User: The target is archaeal translation initiation factor 1A 1: MTLADLKKPTSRATPSTEETFTRVRTPRRENNEILATVESLLGANRLRLRCMDGVVRMGRIPGSMKKKTWIREGDVVIVVPWEFQNEKADVIWKYTRPQVDWLERKGYLKG

The starting design is a nanobody: QVQLQESGGGLVQAGGSLRLSCAVSGITFSRAYMYWYRQAPGKQRELVAIIGSNGQIIYADSAKGRFTISRDNTKNTVYLQMDNLKPEDTAVYYCNAWLFIRSYWGQGTQVTVSS

How does it sit on the target?

Advisor: The structures and binding changes here all come from computation, not measurement. With each chain numbered sequentially, the binder's CDR1 loop lays Tyr33 against target Arg50 and Gly54 to Val56, while Tyr35 hydrogen-bonds to target Glu39 and Arg50. CDR2 runs along that same Gly54 to Val56 stretch. In CDR3, Phe100 rests on a largely hydrophobic target patch including Leu35, Met52 and Leu109, and Arg102 forms a salt bridge with target Glu104.

User: The first trial changes binder tyrosine 33 to tryptophan and tyrosine 35 to phenylalanine. Besides those contacts, Tyr33 hydrogen-bonds to the target backbone at Cys51 and Val55. Does this make the binder less effective?

Advisor: Yes, far less effective in the prediction, with no reliable placement on the target. Added bulk or lost hydrogen bonds could be responsible.

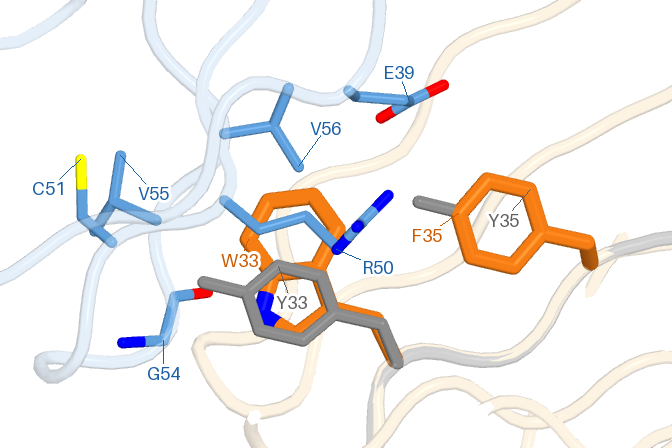
Tyrosine 33 to tryptophan and tyrosine 35 to phenylalanine, overlaid on the earlier pose near target Glu39 and Arg50, with old side chains gray, new ones orange and target residues blue. These views use one predicted model apiece and draw its polar contacts as dashes; only those that persist from model to model count as bonds in the text.

User: Does binding get worse or better with just tyrosine 33 to phenylalanine, at the ring beside target Arg50?

Advisor: Better, most likely, and this becomes the working design. Phe33 gives up the bonds to the target backbone but keeps the packing, suggesting that the ring matters and the hydroxyl does not repay the cost of shedding water.

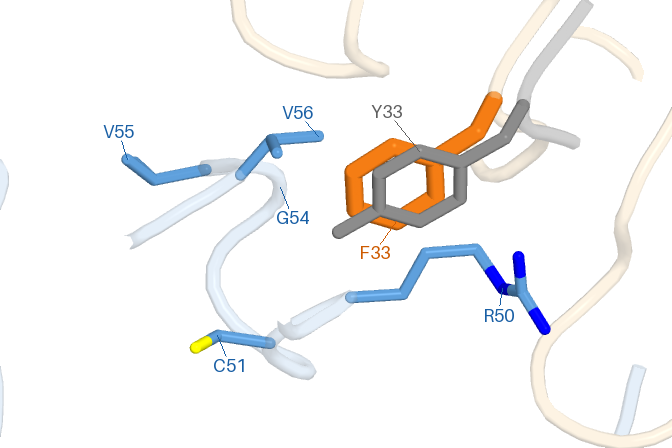
Tyrosine 33 to phenylalanine, beside target Arg50, Cys51 and Gly54 to Val56.

User: Binder Trp98 leans on target Arg50, while Ser103 has no steady partner. Claim: tryptophan 98 to phenylalanine with serine 103 to aspartate improves on the working design. Agree or disagree?

Advisor: Disagree; it is predicted to bind far worse, and no clear pose emerges. The smaller ring may cover the arginine poorly, or the new charge may interfere.

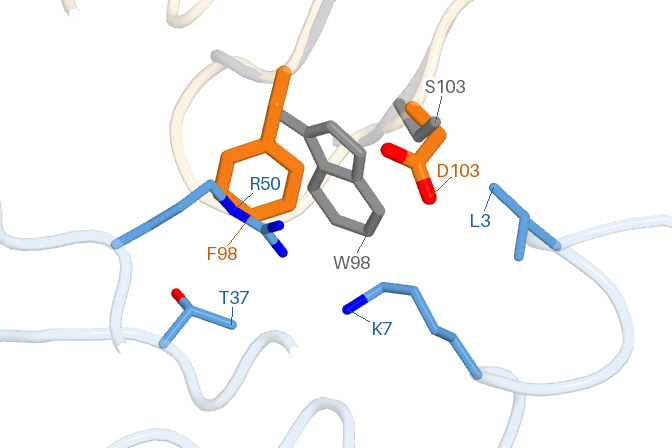
Tryptophan 98 to phenylalanine and serine 103 to aspartate, overlaid on the earlier pose near target Thr37 and Arg50.

User: Binder Ser53 shares a backbone hydrogen bond with target Gly54. Is serine 53 to lysine expected to enhance or reduce affinity?

Advisor: It is expected to reduce it. Lys53 touches target Gly54 and bonds to the backbone of target Met52, while binder Asn54 gains a bond to target Asp53. These may not compensate for the original backbone pairing.

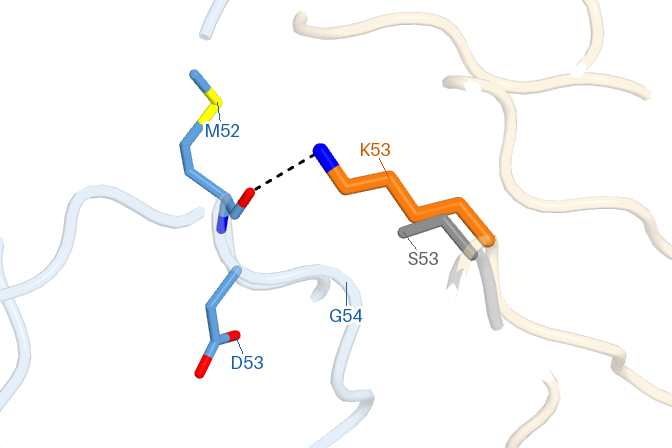
Serine 53 to lysine, beside target Met52, Asp53 and Gly54.

User: Binder Phe100 contacts target Leu35, Ala36, Met52 and Leu109. Gain, loss or no change from phenylalanine 100 to tyrosine plus serine 53 to glutamine?

Advisor: A large predicted loss, leaving the binder's position uncertain. A hydroxyl may suit the hydrophobic patch badly, though the glutamine could also disturb CDR2.

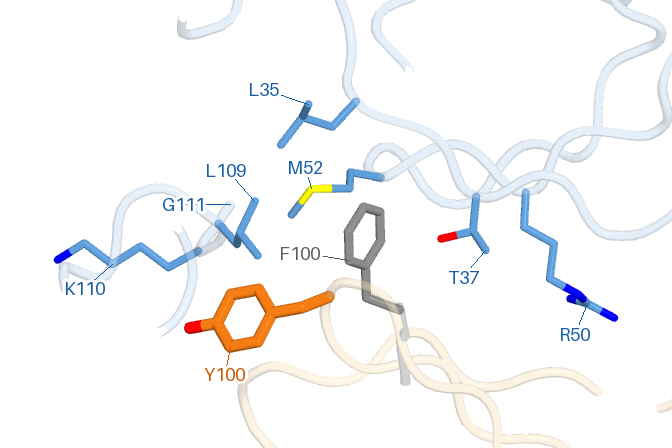
Phenylalanine 100 to tyrosine, near target Leu35, Met52 and Leu109.

User: Binder Tyr35 bonds to target Glu39 and Arg50, and binder Gly52 grazes target Gly54. Do tyrosine 35 to lysine and glycine 52 to asparagine make binding less effective?

Advisor: Yes, much less effective as modelled, with no dependable complex. Lysine might be repelled by target Arg50, and asparagine might crowd a tight spot.

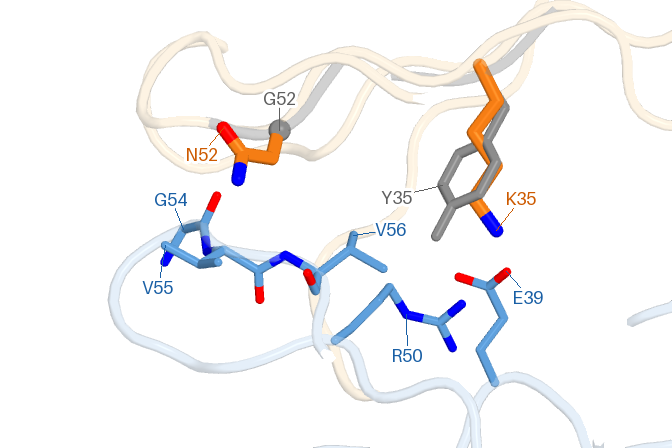
Tyrosine 35 to lysine and glycine 52 to asparagine, overlaid on the earlier pose near target Glu39, Arg50 and Gly54.

User: Back at the backbone bond with target Gly54, is binding worse or better with serine 53 to alanine?

Advisor: Most likely neither, so serine stays. Ala53 keeps that bond, which needs no side-chain hydroxyl, and rests against target Gly54. Binder Ile50 also meets target Arg48, without evident benefit.

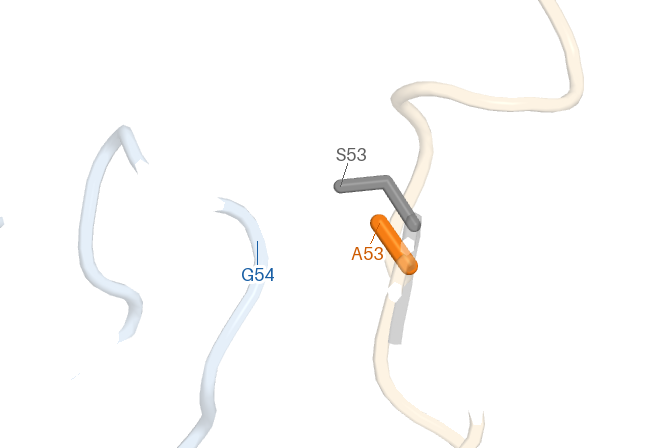
Serine 53 to alanine, beside target Gly54.

User: Claim: tyrosine 35 to phenylalanine alone, removing the hydroxyl that bonds to target Glu39 and Arg50, makes a better binder. Agree or disagree?

Advisor: Disagree; computed binding is worse. Phe35 touches both residues but cannot hydrogen-bond to them. Binder Tyr37 picks up a bond to target Glu39, apparently too little to replace what the hydroxyl supplies.

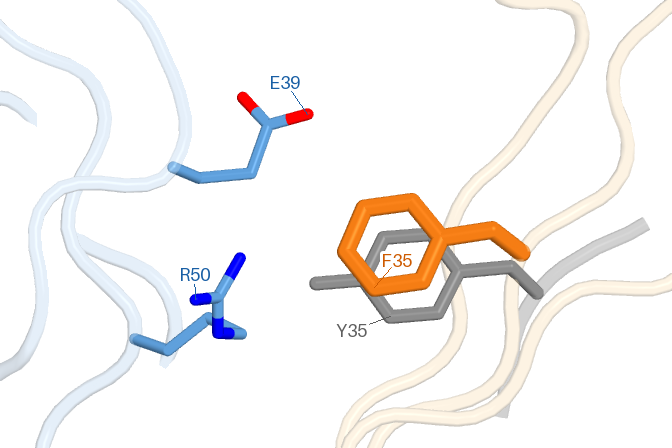
Tyrosine 35 to phenylalanine, facing target Glu39 and Arg50.

User: Binder Leu99 makes no consistent contact with the target. Should leucine 99 to glutamine enhance or reduce affinity?

Advisor: It is expected to do neither, and is not carried forward. Gln99 finds no lasting partner either, which probably explains the indifference.

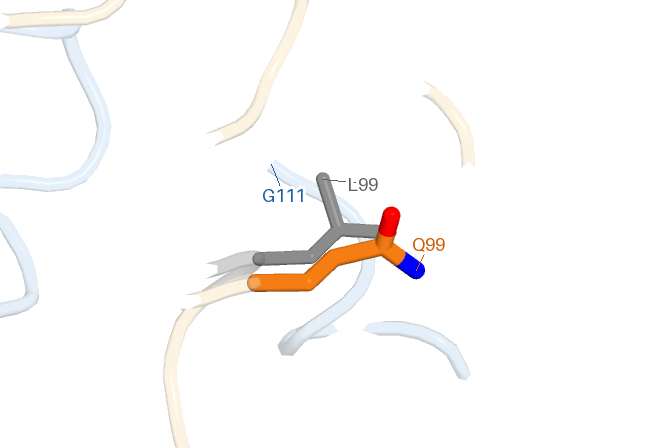
Leucine 99 to glutamine, shown with target Gly111.

User: Gain, loss or no change from tyrosine 35 to arginine, again facing target Glu39 and Arg50?

Advisor: A large computed loss, with no trustworthy pose. Arginine could in principle pair with the glutamate, but it would put a positive charge beside target Arg50 and remove the ring.

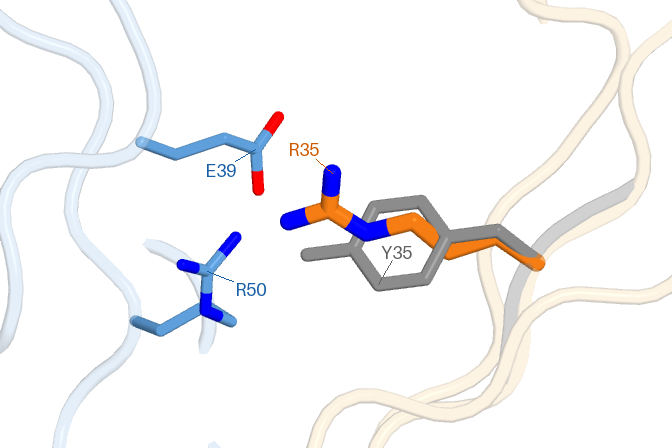
Tyrosine 35 to arginine, overlaid on the earlier pose near target Glu39 and Arg50.

User: This trial pairs serine 53 to alanine, beside target Gly54, with leucine 99 to phenylalanine, at that unengaged position. Is the binder less effective?

Advisor: Yes, it is predicted to be. Ala53 keeps the backbone bond and Phe99 has no stable contact, so the contacts do not explain it. Since alanine alone is neutral, suspicion falls on phenylalanine or the combination.

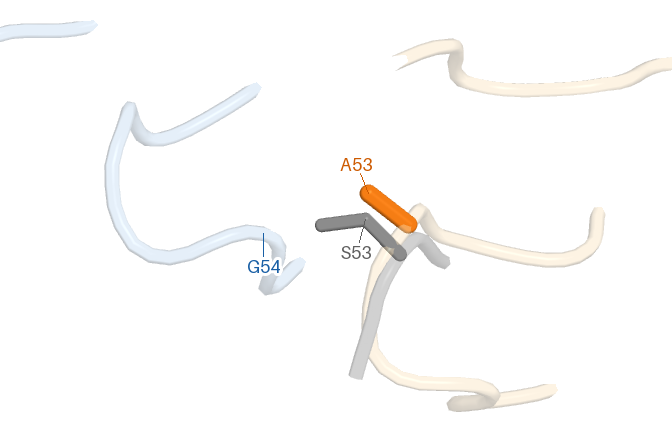
Serine 53 to alanine, next to target Gly54.

User: Does binding get worse or better with tryptophan 98 to proline, replacing the ring against target Arg50?

Advisor: Worse, most likely. Pro98 still reaches the arginine, but binder Asn54 loses its packing against target Gly54, as does binder Ile101 against target Leu109. Proline's constrained backbone may reshape CDR3 and shift the binder.

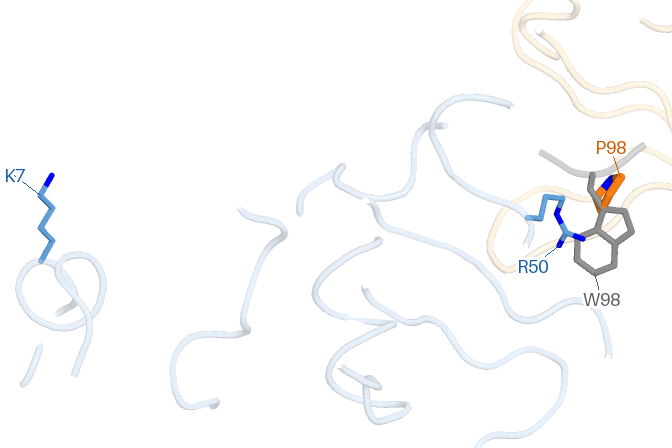
Tryptophan 98 to proline, near target Lys7 and Arg50.

User: Binder Gln56 lies against target Val56 and bonds to its backbone. Claim: glutamine 56 to phenylalanine, with tryptophan 98 to glutamate beside target Arg50, binds better. Agree or disagree?

Advisor: Disagree; modelled binding is far worse, and the docking is unresolved. A possible salt bridge seemingly cannot offset losing a hydrogen bond and a broad ring, though the mutations' effects cannot be separated.

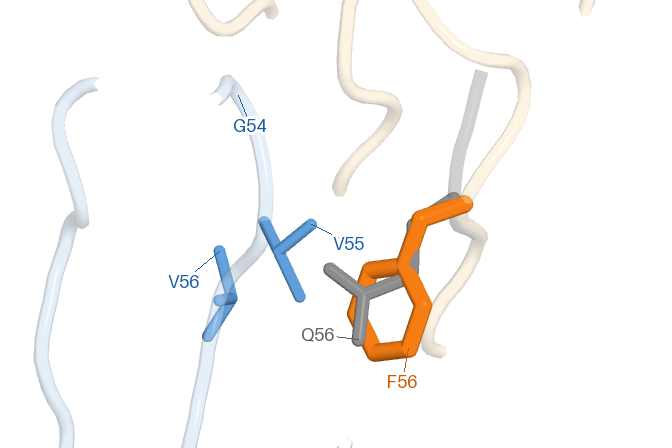
Glutamine 56 to phenylalanine, overlaid on the earlier pose near target Gly54 to Val56.

User: Binder Arg31 only brushes target Lys110, and Phe100 occupies the hydrophobic patch. Are arginine 31 to isoleucine and phenylalanine 100 to methionine expected to enhance or reduce affinity?

Advisor: They are expected to enhance it, and both join the working design. Ile31 contacts target Gly111. Met100 keeps the patch contacts, and its backbone bonds to target Thr37. Flexible methionine may fit more easily, or removing a positive charge near target Lys110 may help; neither mutation is tested alone.

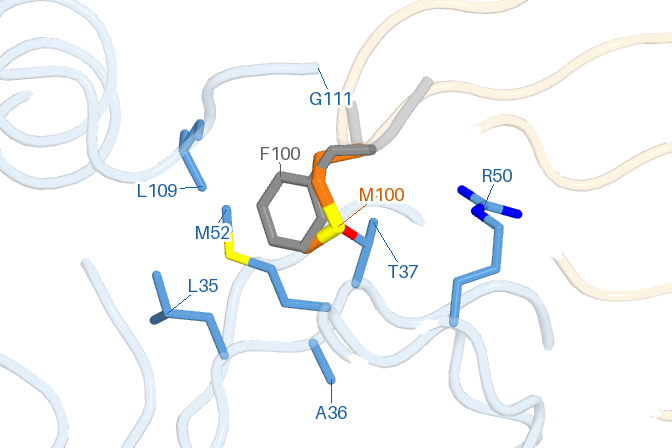
Phenylalanine 100 to methionine, among target Leu35, Thr37, Met52 and Leu109.

User: Binder Ser53 and Asn54 pair through their backbones with target Gly54. Gain, loss or no change from serine 53 to glutamate and asparagine 54 to histidine?

Advisor: A large loss is predicted, without a convincing bound arrangement. Larger side chains may keep this turn from approaching the target backbone.

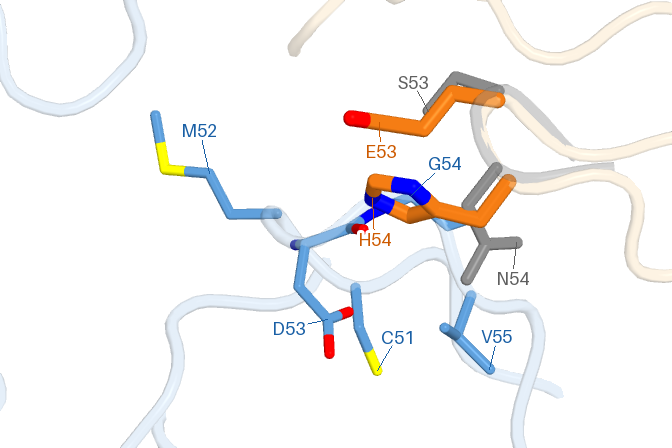
Serine 53 to glutamate and asparagine 54 to histidine, overlaid on the earlier pose near target Cys51 to Val55.

User: Binder Gly52 skims target Gly54, and Ile58 rests on target Val56. Do glycine 52 to tyrosine and isoleucine 58 to leucine make the binder less effective?

Advisor: Yes, far less effective by prediction. Tyr52 now meets target Val56, while Leu58 has no steady contact and binder Gln56 loses both its bond and its packing there. The bulky ring plausibly displaces its neighbours, though leucine may contribute.

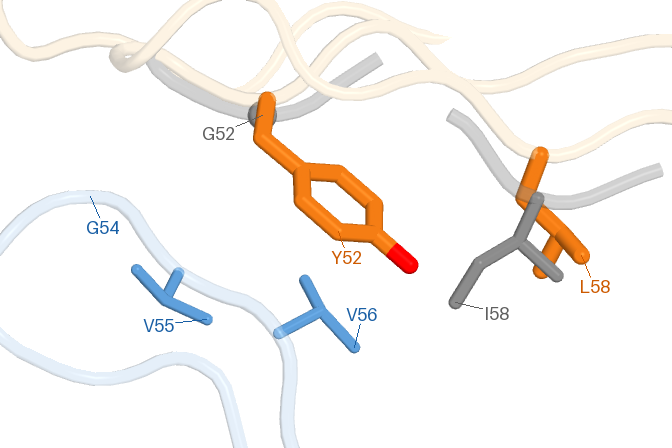
Glycine 52 to tyrosine and isoleucine 58 to leucine, beside target Gly54 to Val56.

User: At that same light contact with target Gly54, is binding worse or better with glycine 52 to alanine?

Advisor: Better, most likely, and the working design takes it. Ala52 lightly touches target Gly54 and Val56. Binder Asn54 gains packing against target Val55, although binder Ser53 loses its backbone bond. A methyl group may fill a small gap or steady the loop.

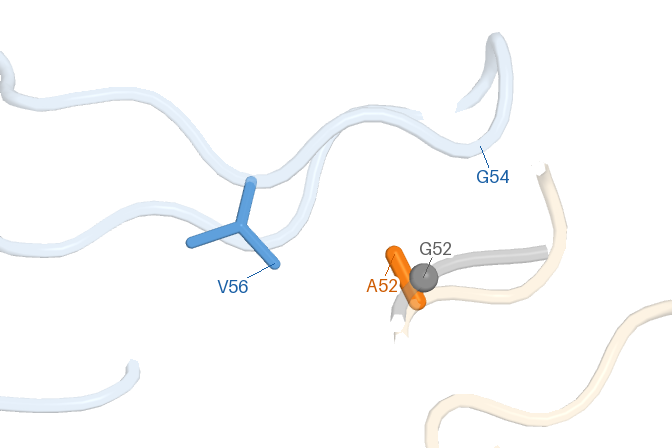
Glycine 52 to alanine, near target Gly54 and Val56.

User: Binder Tyr35 still bonds to target Glu39 and Arg50, and Ile101 sits against target Val100, Glu104 and Leu109. Claim: tyrosine 35 to asparagine with isoleucine 101 to arginine binds better. Agree or disagree?

Advisor: Disagree; it is computed to bind far worse, with no settled pose. Asparagine is probably too short to bridge the charged pair, and arginine may suit the partly hydrophobic site poorly.

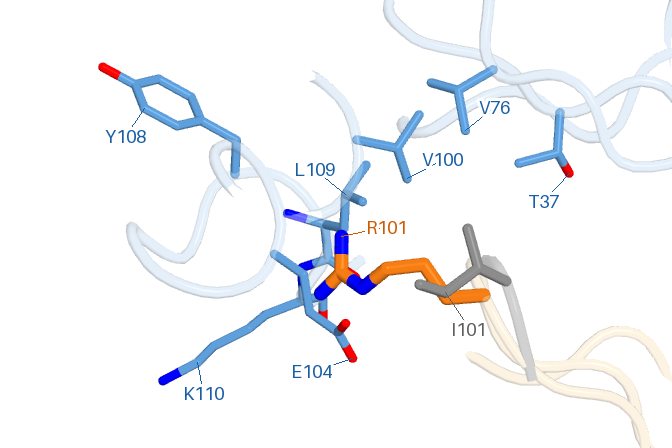
Isoleucine 101 to arginine, overlaid on the earlier pose near target Val100, Glu104 and Leu109.

User: Which design is best overall?

Advisor: The predictions favor this one: QVQLQESGGGLVQAGGSLRLSCAVSGITFSIAFMYWYRQAPGKQRELVAIIASNGQIIYADSAKGRFTISRDNTKNTVYLQMDNLKPEDTAVYYCNAWLMIRSYWGQGTQVTVSS

It carries arginine 31 to isoleucine, tyrosine 33 to phenylalanine, glycine 52 to alanine and phenylalanine 100 to methionine. Its predicted binding is far better than the starting design's, with moderate confidence in the interface.

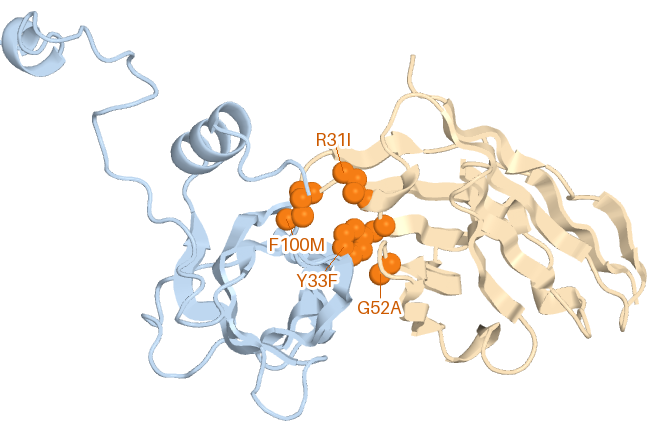
The final complex, with the target pale blue, the binder pale orange and the mutated side chains as orange spheres.

User: What does this target want from a binder?

Advisor: The predictions favor aromatic rings around target Arg50: binder Phe33, Trp98 and Tyr35, whose hydroxyl also reaches target Glu39. Along target Gly54 to Val56, they favor small residues at binder positions 52 and 53, with Asn54 and Gln56 bonding to the target backbone and Ile58 packing alongside.

The hydrophobic surface around target Leu109 suits nonpolar binder Met100 and Ile101, with Arg102 pairing with target Glu104, though methionine's benefit is seen only together with binder Ile31. The predictions argue against replacing binder Tyr35 or Trp98, adding bulk at 52 to 54 and, more tentatively, putting polar groups at 100 or 101.